# Tuning a minibinder against a DUF2059 domain

The starting design was a 91-residue helical minibinder set against a DUF2059 domain-containing protein from Alphaproteobacteria. All structures and binding outcomes here were computed, not measured.

Target: MTKILQKHMPDAFKRVARMVGYSLLLGDTEAWHRLTVVLSARLTPEQRAAMAWAALRSLTPGQVAAVAETVLPQRAGQPIALLFNYMDEAAFWADMASEGELKAYALASFTRLSPDNQAAFLDYVQERAAA

Starting binder: EREREEDEAELEELLLAIAVDIVDDDDDENEEVLRVEKQFVKSVVSRVARSGNEASVDAFLWLSVDDPDELDEARKEVKAAFKKVRDEERR

In silico complex, binder last:
């Protein structure tokens, strides 16, 4: 990292980067709990989600499930769906989403499909709606 | 012994002084978060100063000091203090 890039970095980003580094250096549970406070105060929910996504992508599906179990609120039985089937995960998310979120994610997801897949998706959805 | 405790305290004070500029920001409006960050840094410094691990101390300095010249100066100063702690531990 050059001095010019460091000079133009927001102070909040610098603090987060250092606190992550300190957490890695300590490596204990208390450090990670304290890091959560810093992340909540210094980053937006979108930034935190992006960091979590990147970290989870480096793990196996079983490791992802294990981490998710420890961070979600305790619930009777199953704190989260233990399924790694993306159809079930999408359905679970959609059950909890607002109408605005549903519209936004549907459009964004559809836009990223190939033209052939866009056509196939529209055929599928129109067929189910007629049923 | 008491001499080791004094040398560890000297190393800890040196490391804390280096870190103070990182978390001591009067312009930040969130005093509660600053208090948590300060406690976090104090915990890191205490753990690192007592670790007996020169690599951990150097990693802390690398994370904490942006300016390469200041980093080199800090490394020299801290290395002397760390060596005193390490030499006494081996006795």
């Amino acid at each position: 990292m050059t001095k010019i890039l460091q000079k133009h970095m927001p102070d909040a980003f610098k603090r987060v980067a250092r606190m992550v580094g300190y957490s890695l250096l300590l490596g204990d549970t208390e450090a990670w709990h304290r890091l959560t406070v810093v992340l909540s105060a210094r980053l937006t929910p979108e930034q935190r989600a992006a960091m979590a996504w990147a970290a989870l992508r480096s793990l196996t599906p079983g490791q992802v499930a294990a981490v998710a179990e420890t961070v979600l609120p305790q619930r009777a039985g199953q704190p989260i769906a233990l399924l790694f089937n993306y159809m079930d995960e999408a359905a679970f998310w959609a059950d909890m989403a607002s109408e605005g979120e549903l519209k936004a994610y549907a459009l964004a997801s559809f836009t990223r499909l190939s033209p052939d897949n866009q056509a196939a998706f529209l055929d599928y959805v129109q067929e189910r709606a007629a049923a | 012994e008491r001499e080791r405790e004094e040398d560890e305290a000297e190393l800890e004070e040196l490391l804390l002084a280096i870190a103070v500029d990182i978390v001591d920001d009067d312009d930040d409006e969130n005093e509660e978060v600053l208090r948590v960050e300060k406690q976090f840094v104090k915990s890191v410094v205490s753990r690192v100063a007592r670790s007996g691990n020169e690599a951990s101390v150097d990693a802390f300095l690398w994370l904490s000091v942006d300016d390469p010249d200041e980093l080199d100066e800090a490394r020299k100063e801290v290395k002397a203090a760390f060596k005193k702690v390490r030499d006494e531990e081996r006795r």

The binder's second helix lay across a hydrophobic patch around the target's Met19, Tyr22 and Leu26, with its first and third helices alongside. Acidic binder residues met the target's Lys14, Arg15, Arg18 and Arg42. Each round was compared with the reference, the best design up to then, and every change was on the binder.

## Round 1: Asp25→Trp/Phe40→Val/Ser64→Tyr

Asp25 paired with the target's Arg15, Phe40 spanned the hydrophobic patch, and Ser64 hydrogen-bonded to the target's Tyr22. With these changes, the complex was predicted to be less stable. No reliable pose emerged, perhaps because a charge pair and central packing were disturbed together.

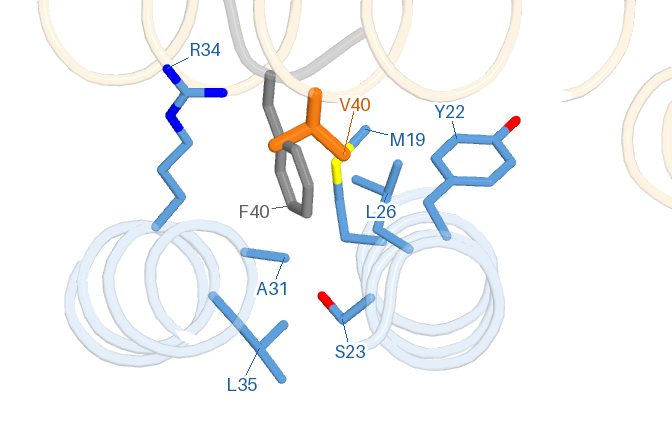
Phe40→Val near target Met19, Tyr22 and Leu26, with the old side chain gray, the new one orange and target residues blue. Here and below, any dashes link polar atoms that lie close in one sampled model; only those that persist from model to model count as bonds in the text.

## Round 2: Asp25→Ser/Ser43→Lys/Phe60→Arg

Asp25 paired with target Arg15, Ser43 hydrogen-bonded to target Arg34, and Phe60 rested on target Tyr22. The predicted effect on binding was unfavorable. The placement was uncertain, but losing an acid and adding two positive charges probably suited this arginine-rich face poorly.

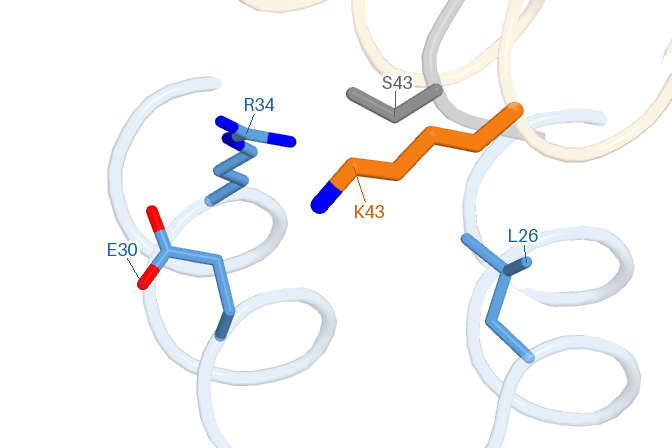
Ser43→Lys beside target Leu26, Glu30 and Arg34.

## Round 3: Phe40→Leu/Val44→Ser/Ser56→Lys

Phe40 filled the central patch, Val44 touched target Tyr22 and Leu26, and Ser56 grazed target Leu25. Affinity was estimated to be higher, and this became the reference.

Leu40 kept target Met19, Ala31 and Arg34, Ser44 kept Tyr22, and Lys56 still only grazed Leu25. Binder Gln39 now reached target Arg34 with its side chain. Smaller residues may have let the helix settle, though no single change can be credited.

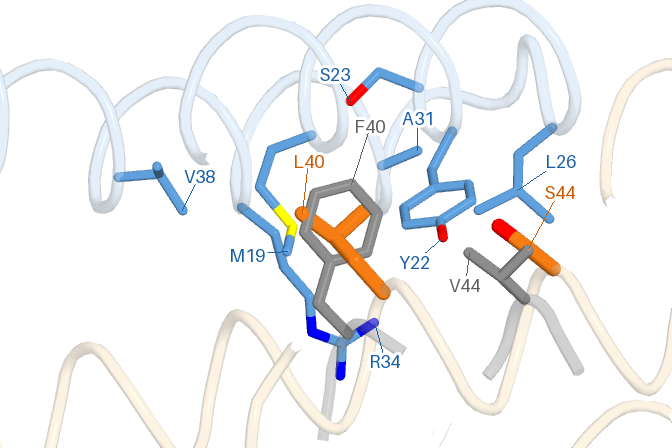
Phe40→Leu/Val44→Ser among target Met19, Tyr22, Leu26 and Arg34.

## Round 4: Asp25→Asn/Gln39→Phe/Val41→Arg

Asp25 paired with target Arg15, Gln39 hydrogen-bonded to target Arg34, and Val41 leaned on target Tyr22. The modelled complex was much less stable. It had no dependable pose, plausibly because two arginine partners were removed while a charge entered a hydrophobic position.

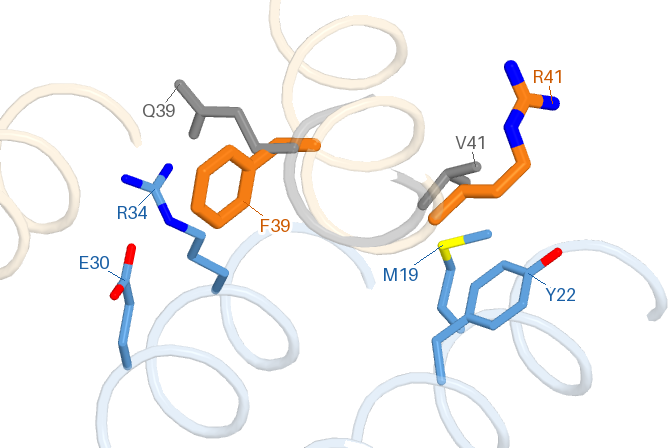
Gln39→Phe/Val41→Arg near target Met19, Tyr22 and Arg34.

## Round 5: Glu1→Ser

Glu1, at the binder's N-terminus, had no lasting contact with the target. The computed effect on binding was favorable, and the change was kept. Ser1 made no lasting contact either, so the interface did not explain the gain.

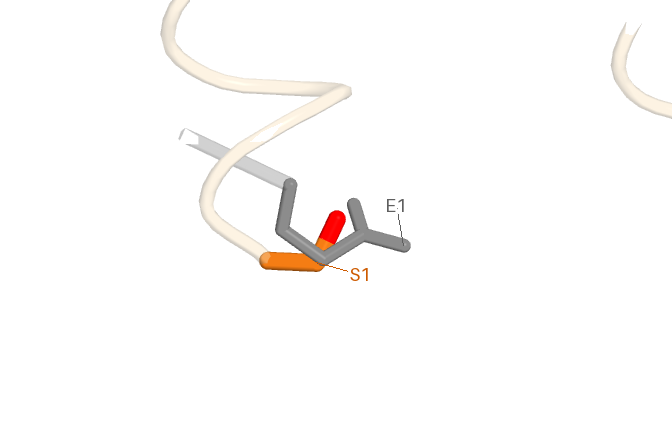
Glu1→Ser, with no target residue close enough to draw.

## Round 6: Asp66→Thr

Asp66, in the loop after the third helix, formed salt bridges with target Lys14 and Arg18. Estimated affinity stayed close to that of the reference, which was retained. Thr66 touched Lys14 but lost both bridges, suggesting they contributed little, as is common for charge pairs exposed to water.

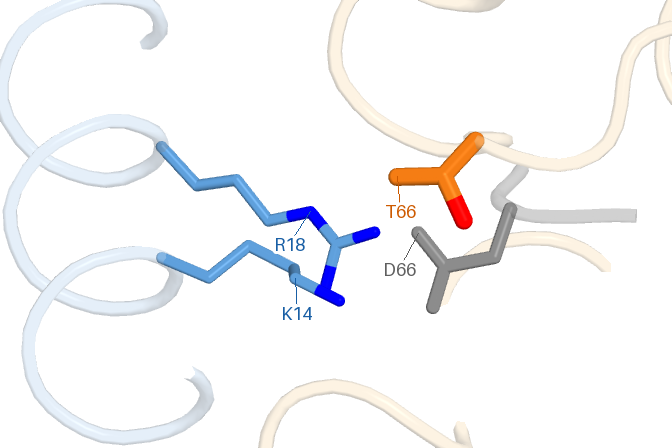
Asp66→Thr beside target Lys14 and Arg18.

## Round 7: Ile22→Tyr/Glu37→Leu/Ser64→Ala

Ile22 and Ser64 both contacted target Arg18 and Tyr22, while Glu37 bridged target Arg15 and Arg42. The complex was predicted to be far less stable, with no trustworthy pose. Losing Glu37's charge was a plausible cause, but the bulkier Tyr22 on the binder or the missing Ser64 hydroxyl could also have mattered.

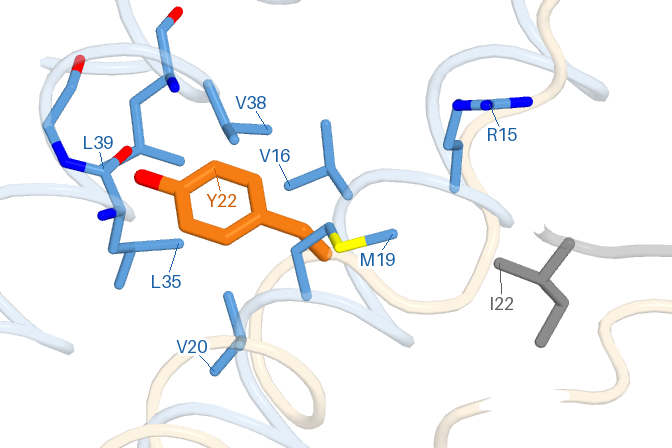
Ile22→Tyr with the variant laid onto the earlier pose, near target Arg15, Met19 and Leu35.

## Round 8: Leu40→Tyr

Leu40 nestled against target Met19, Ala31 and Arg34. The predicted effect on binding was strongly unfavorable.

Tyr40 kept those neighbors and added hydrogen bonds to target Ser23 and the Met19 backbone. Elsewhere, the binder gained contacts with target Arg15 and Leu25, but its Ile22 left target Tyr22 and its Asp28 lost target Arg42. Since phenylalanine had fitted here originally, accommodating the extra hydroxyl may have shifted the binder at a cost the new bonds did not repay.

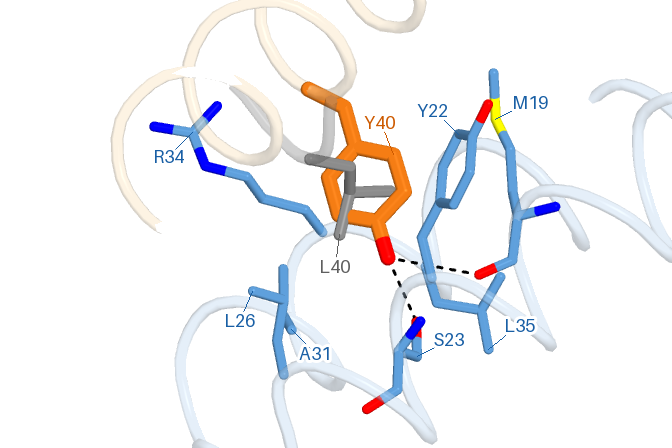
Leu40→Tyr among target Met19, Ser23, Ala31 and Arg34.

## Round 9: Leu16→Glu/Val23→Phe/Ala80→Pro

Leu16 in the first helix, Val23 just after it and Ala80 in the fourth helix had no steady target contacts. Affinity was estimated to be higher, making this the reference.

Phe23 reached target Arg15 and Met19, while Glu16 and Pro80 stayed out of contact. An aromatic ring suits both methionine and arginine, so Phe23 was the likeliest contributor, though it was not tested alone.

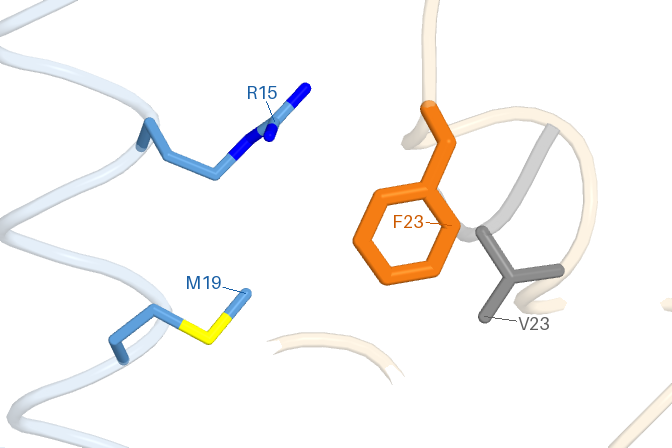
Val23→Phe near target Arg15 and Met19, with the old binder laid onto the new pose.

## Round 10: Ile22→Leu/Ser43→Ala/Ser51→Thr

Ile22 touched target Arg18 and Tyr22, with a backbone hydrogen bond to Arg15. Ser43 met target Leu26 and Arg34, and Ser51 had no steady partner. The modelled complex was about as stable as before, so the reference stood. Leu22 preserved its contacts and Thr51 gained none. Ala43 kept Leu26 but lost the Arg34 hydrogen bond, apparently cheaply.

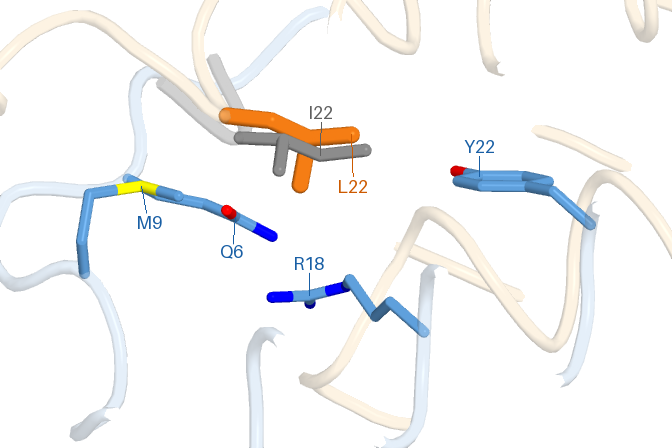
Ile22→Leu near target Arg18 and Tyr22, with the old binder laid onto the new pose.

## Round 11: Pro68→Asp

Pro68, in the fourth helix, lacked any steady target contact. The computed effect on binding was neutral, and the change was dropped. Asp68 merely brushed target Thr2, probably too peripheral a contact to matter.

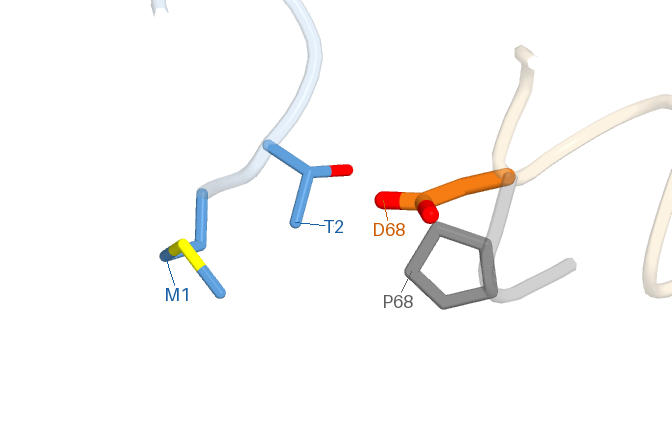
Pro68→Asp near target Met1 and Thr2.

## Round 12: Ile22→Leu/Asp26→Val/Ser43→Ala

Ile22 and Ser43 sat as in round 10, and the loop residue Asp26 had no steady partner. Estimated affinity was close to that of the unchanged reference. Leu22 and Ala43 behaved as before, Val26 skimmed target Arg15, and binder Phe23 slipped off target Met19. That particular contact may therefore have been dispensable.

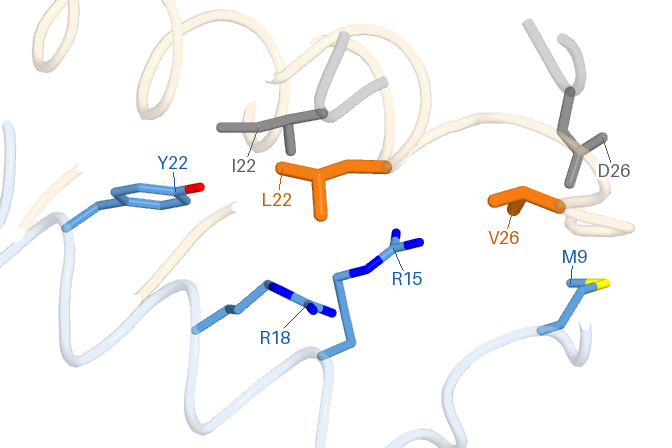
Ile22→Leu/Asp26→Val near target Arg15, Arg18 and Tyr22.

## Round 13: Glu31→Pro/Lys42→Leu/Ser43→Ala

Of these second-helix residues, only Ser43 steadily engaged the target, at Leu26 and Arg34. The complex was predicted to be about as stable, and nothing was carried forward. Pro31 and Leu42 stayed off the interface, and Ala43 again held Leu26, suggesting the serine hydroxyl was optional.

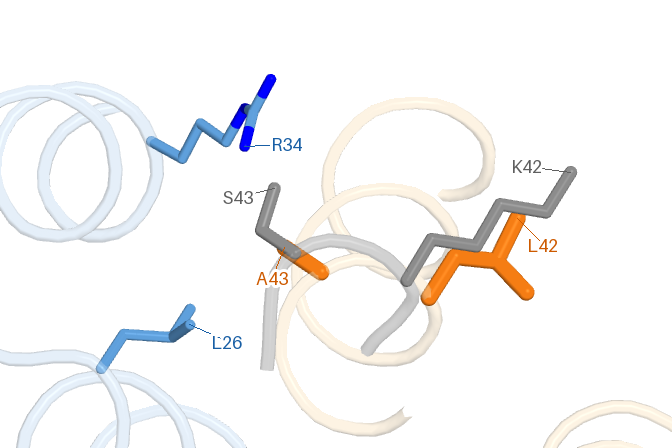
Lys42→Leu/Ser43→Ala beside target Leu26 and Arg34.

## Round 14: Ser43→Ala/Ser51→Thr/Val57→Phe

Ser43 contacted target Leu26 and Arg34, whereas Ser51 and the third helix's Val57 had no lasting partners. The predicted effect on binding was favorable, and this became the reference.

Ala43 kept Leu26, and neither Thr51 nor Phe57 engaged the target. Binder Lys56 gained a hydrogen bond to the target's Leu25 backbone, while binder Phe60 left that residue. The first two changes had appeared in neutral combinations, so Phe57 may have helped by repacking the binder, but it was never isolated.

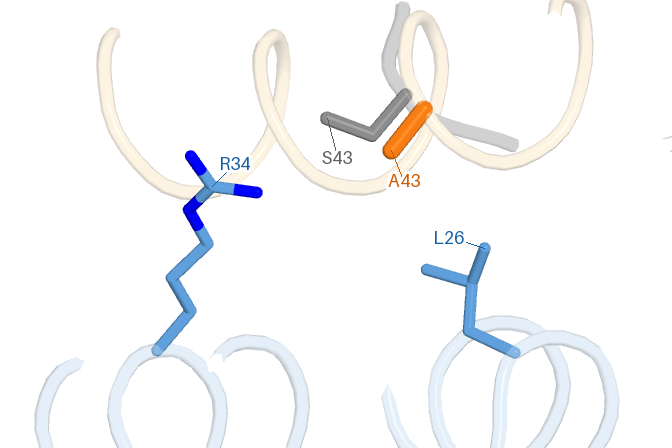
Ser43→Ala near target Leu26 and Arg34, with the old binder laid onto the new pose.

## Round 15: Ile22→Leu

Ile22 lay against target Arg15, Arg18 and Tyr22. Affinity was estimated to be similar, so isoleucine stayed. Leu22 lost the packing against Arg15 but kept the backbone hydrogen bond and the other contacts, suggesting either aliphatic shape served.

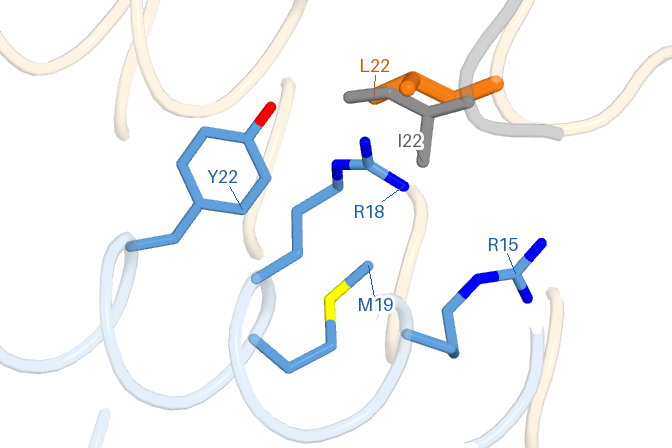
Ile22→Leu among target Arg15, Arg18 and Tyr22.

## Round 16: Leu40→Met/Lys56→Pro/Glu70→Phe

Leu40 occupied the central patch, Lys56 held target Leu25, and Glu70 had no steady contact. The modelled complex was much less stable and could not be placed reliably. Proline could have distorted the third helix while removing the lysine's hydrogen bond, so Met40 could not be judged separately.

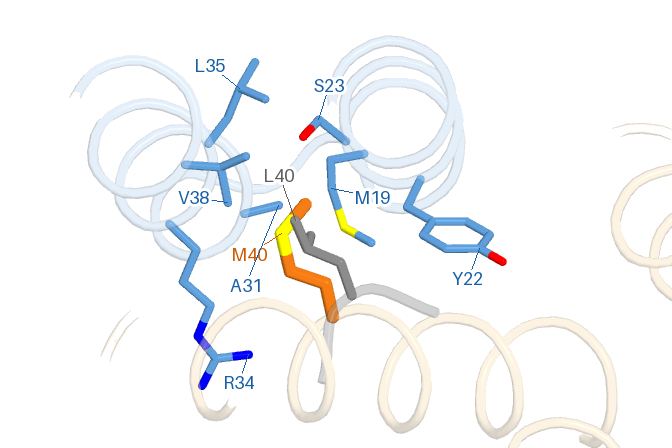
Leu40→Met near target Met19, Ala31 and Arg34.

## The resulting design

The best design came from round 14 and combined the changes of rounds 3, 5, 9 and 14. Its predicted binding was far better than the start's, with a confidently modelled interface.

Final binder: SREREEDEAELEELLEAIAVDIFDDDDDENEEVLRVEKQLVKASVSRVARTGNEAKFDAFLWLSVDDPDELDEARKEVKPAFKKVRDEERR

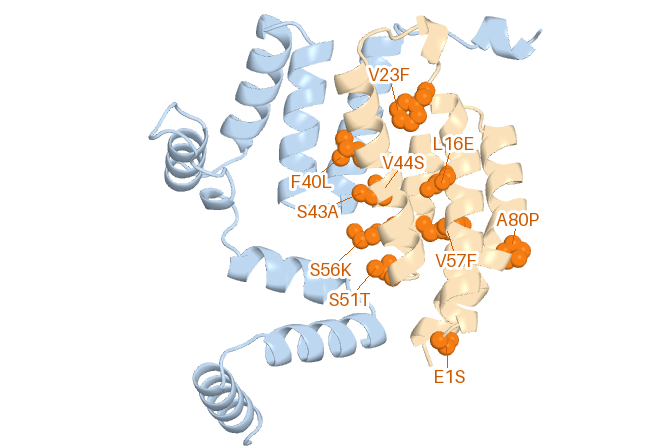
The final complex, with the target pale blue, the binder pale orange and side chains that differ from the start as orange spheres.

## What this target wants

The predictions favored a hydrophobic center: binder Leu40 against target Met19 and Ala31, Val41, Phe60 and Leu63 around target Tyr22, and a small residue at binder position 43 against target Leu26. Isoleucine or leucine suited binder position 22, with Phe23 beside target Arg15.

Around that center, the favored design kept polar partners. Binder Glu37 and Asp28 met target Arg42, with Glu37 also holding Arg15. Binder Gln39 met target Arg34, Ser64 met target Tyr22, Arg47 met target Asp28, and Lys56 met the target's Leu25 backbone. The charge on binder Asp66 appeared optional.

The clearest thing to avoid was tyrosine at binder position 40, despite its extra hydrogen bonds. On weaker evidence from combined changes, the predictions also disfavored removing the binder's acids at 25 and 37, putting positive charge at 41, 43 or 60, and placing proline at 56.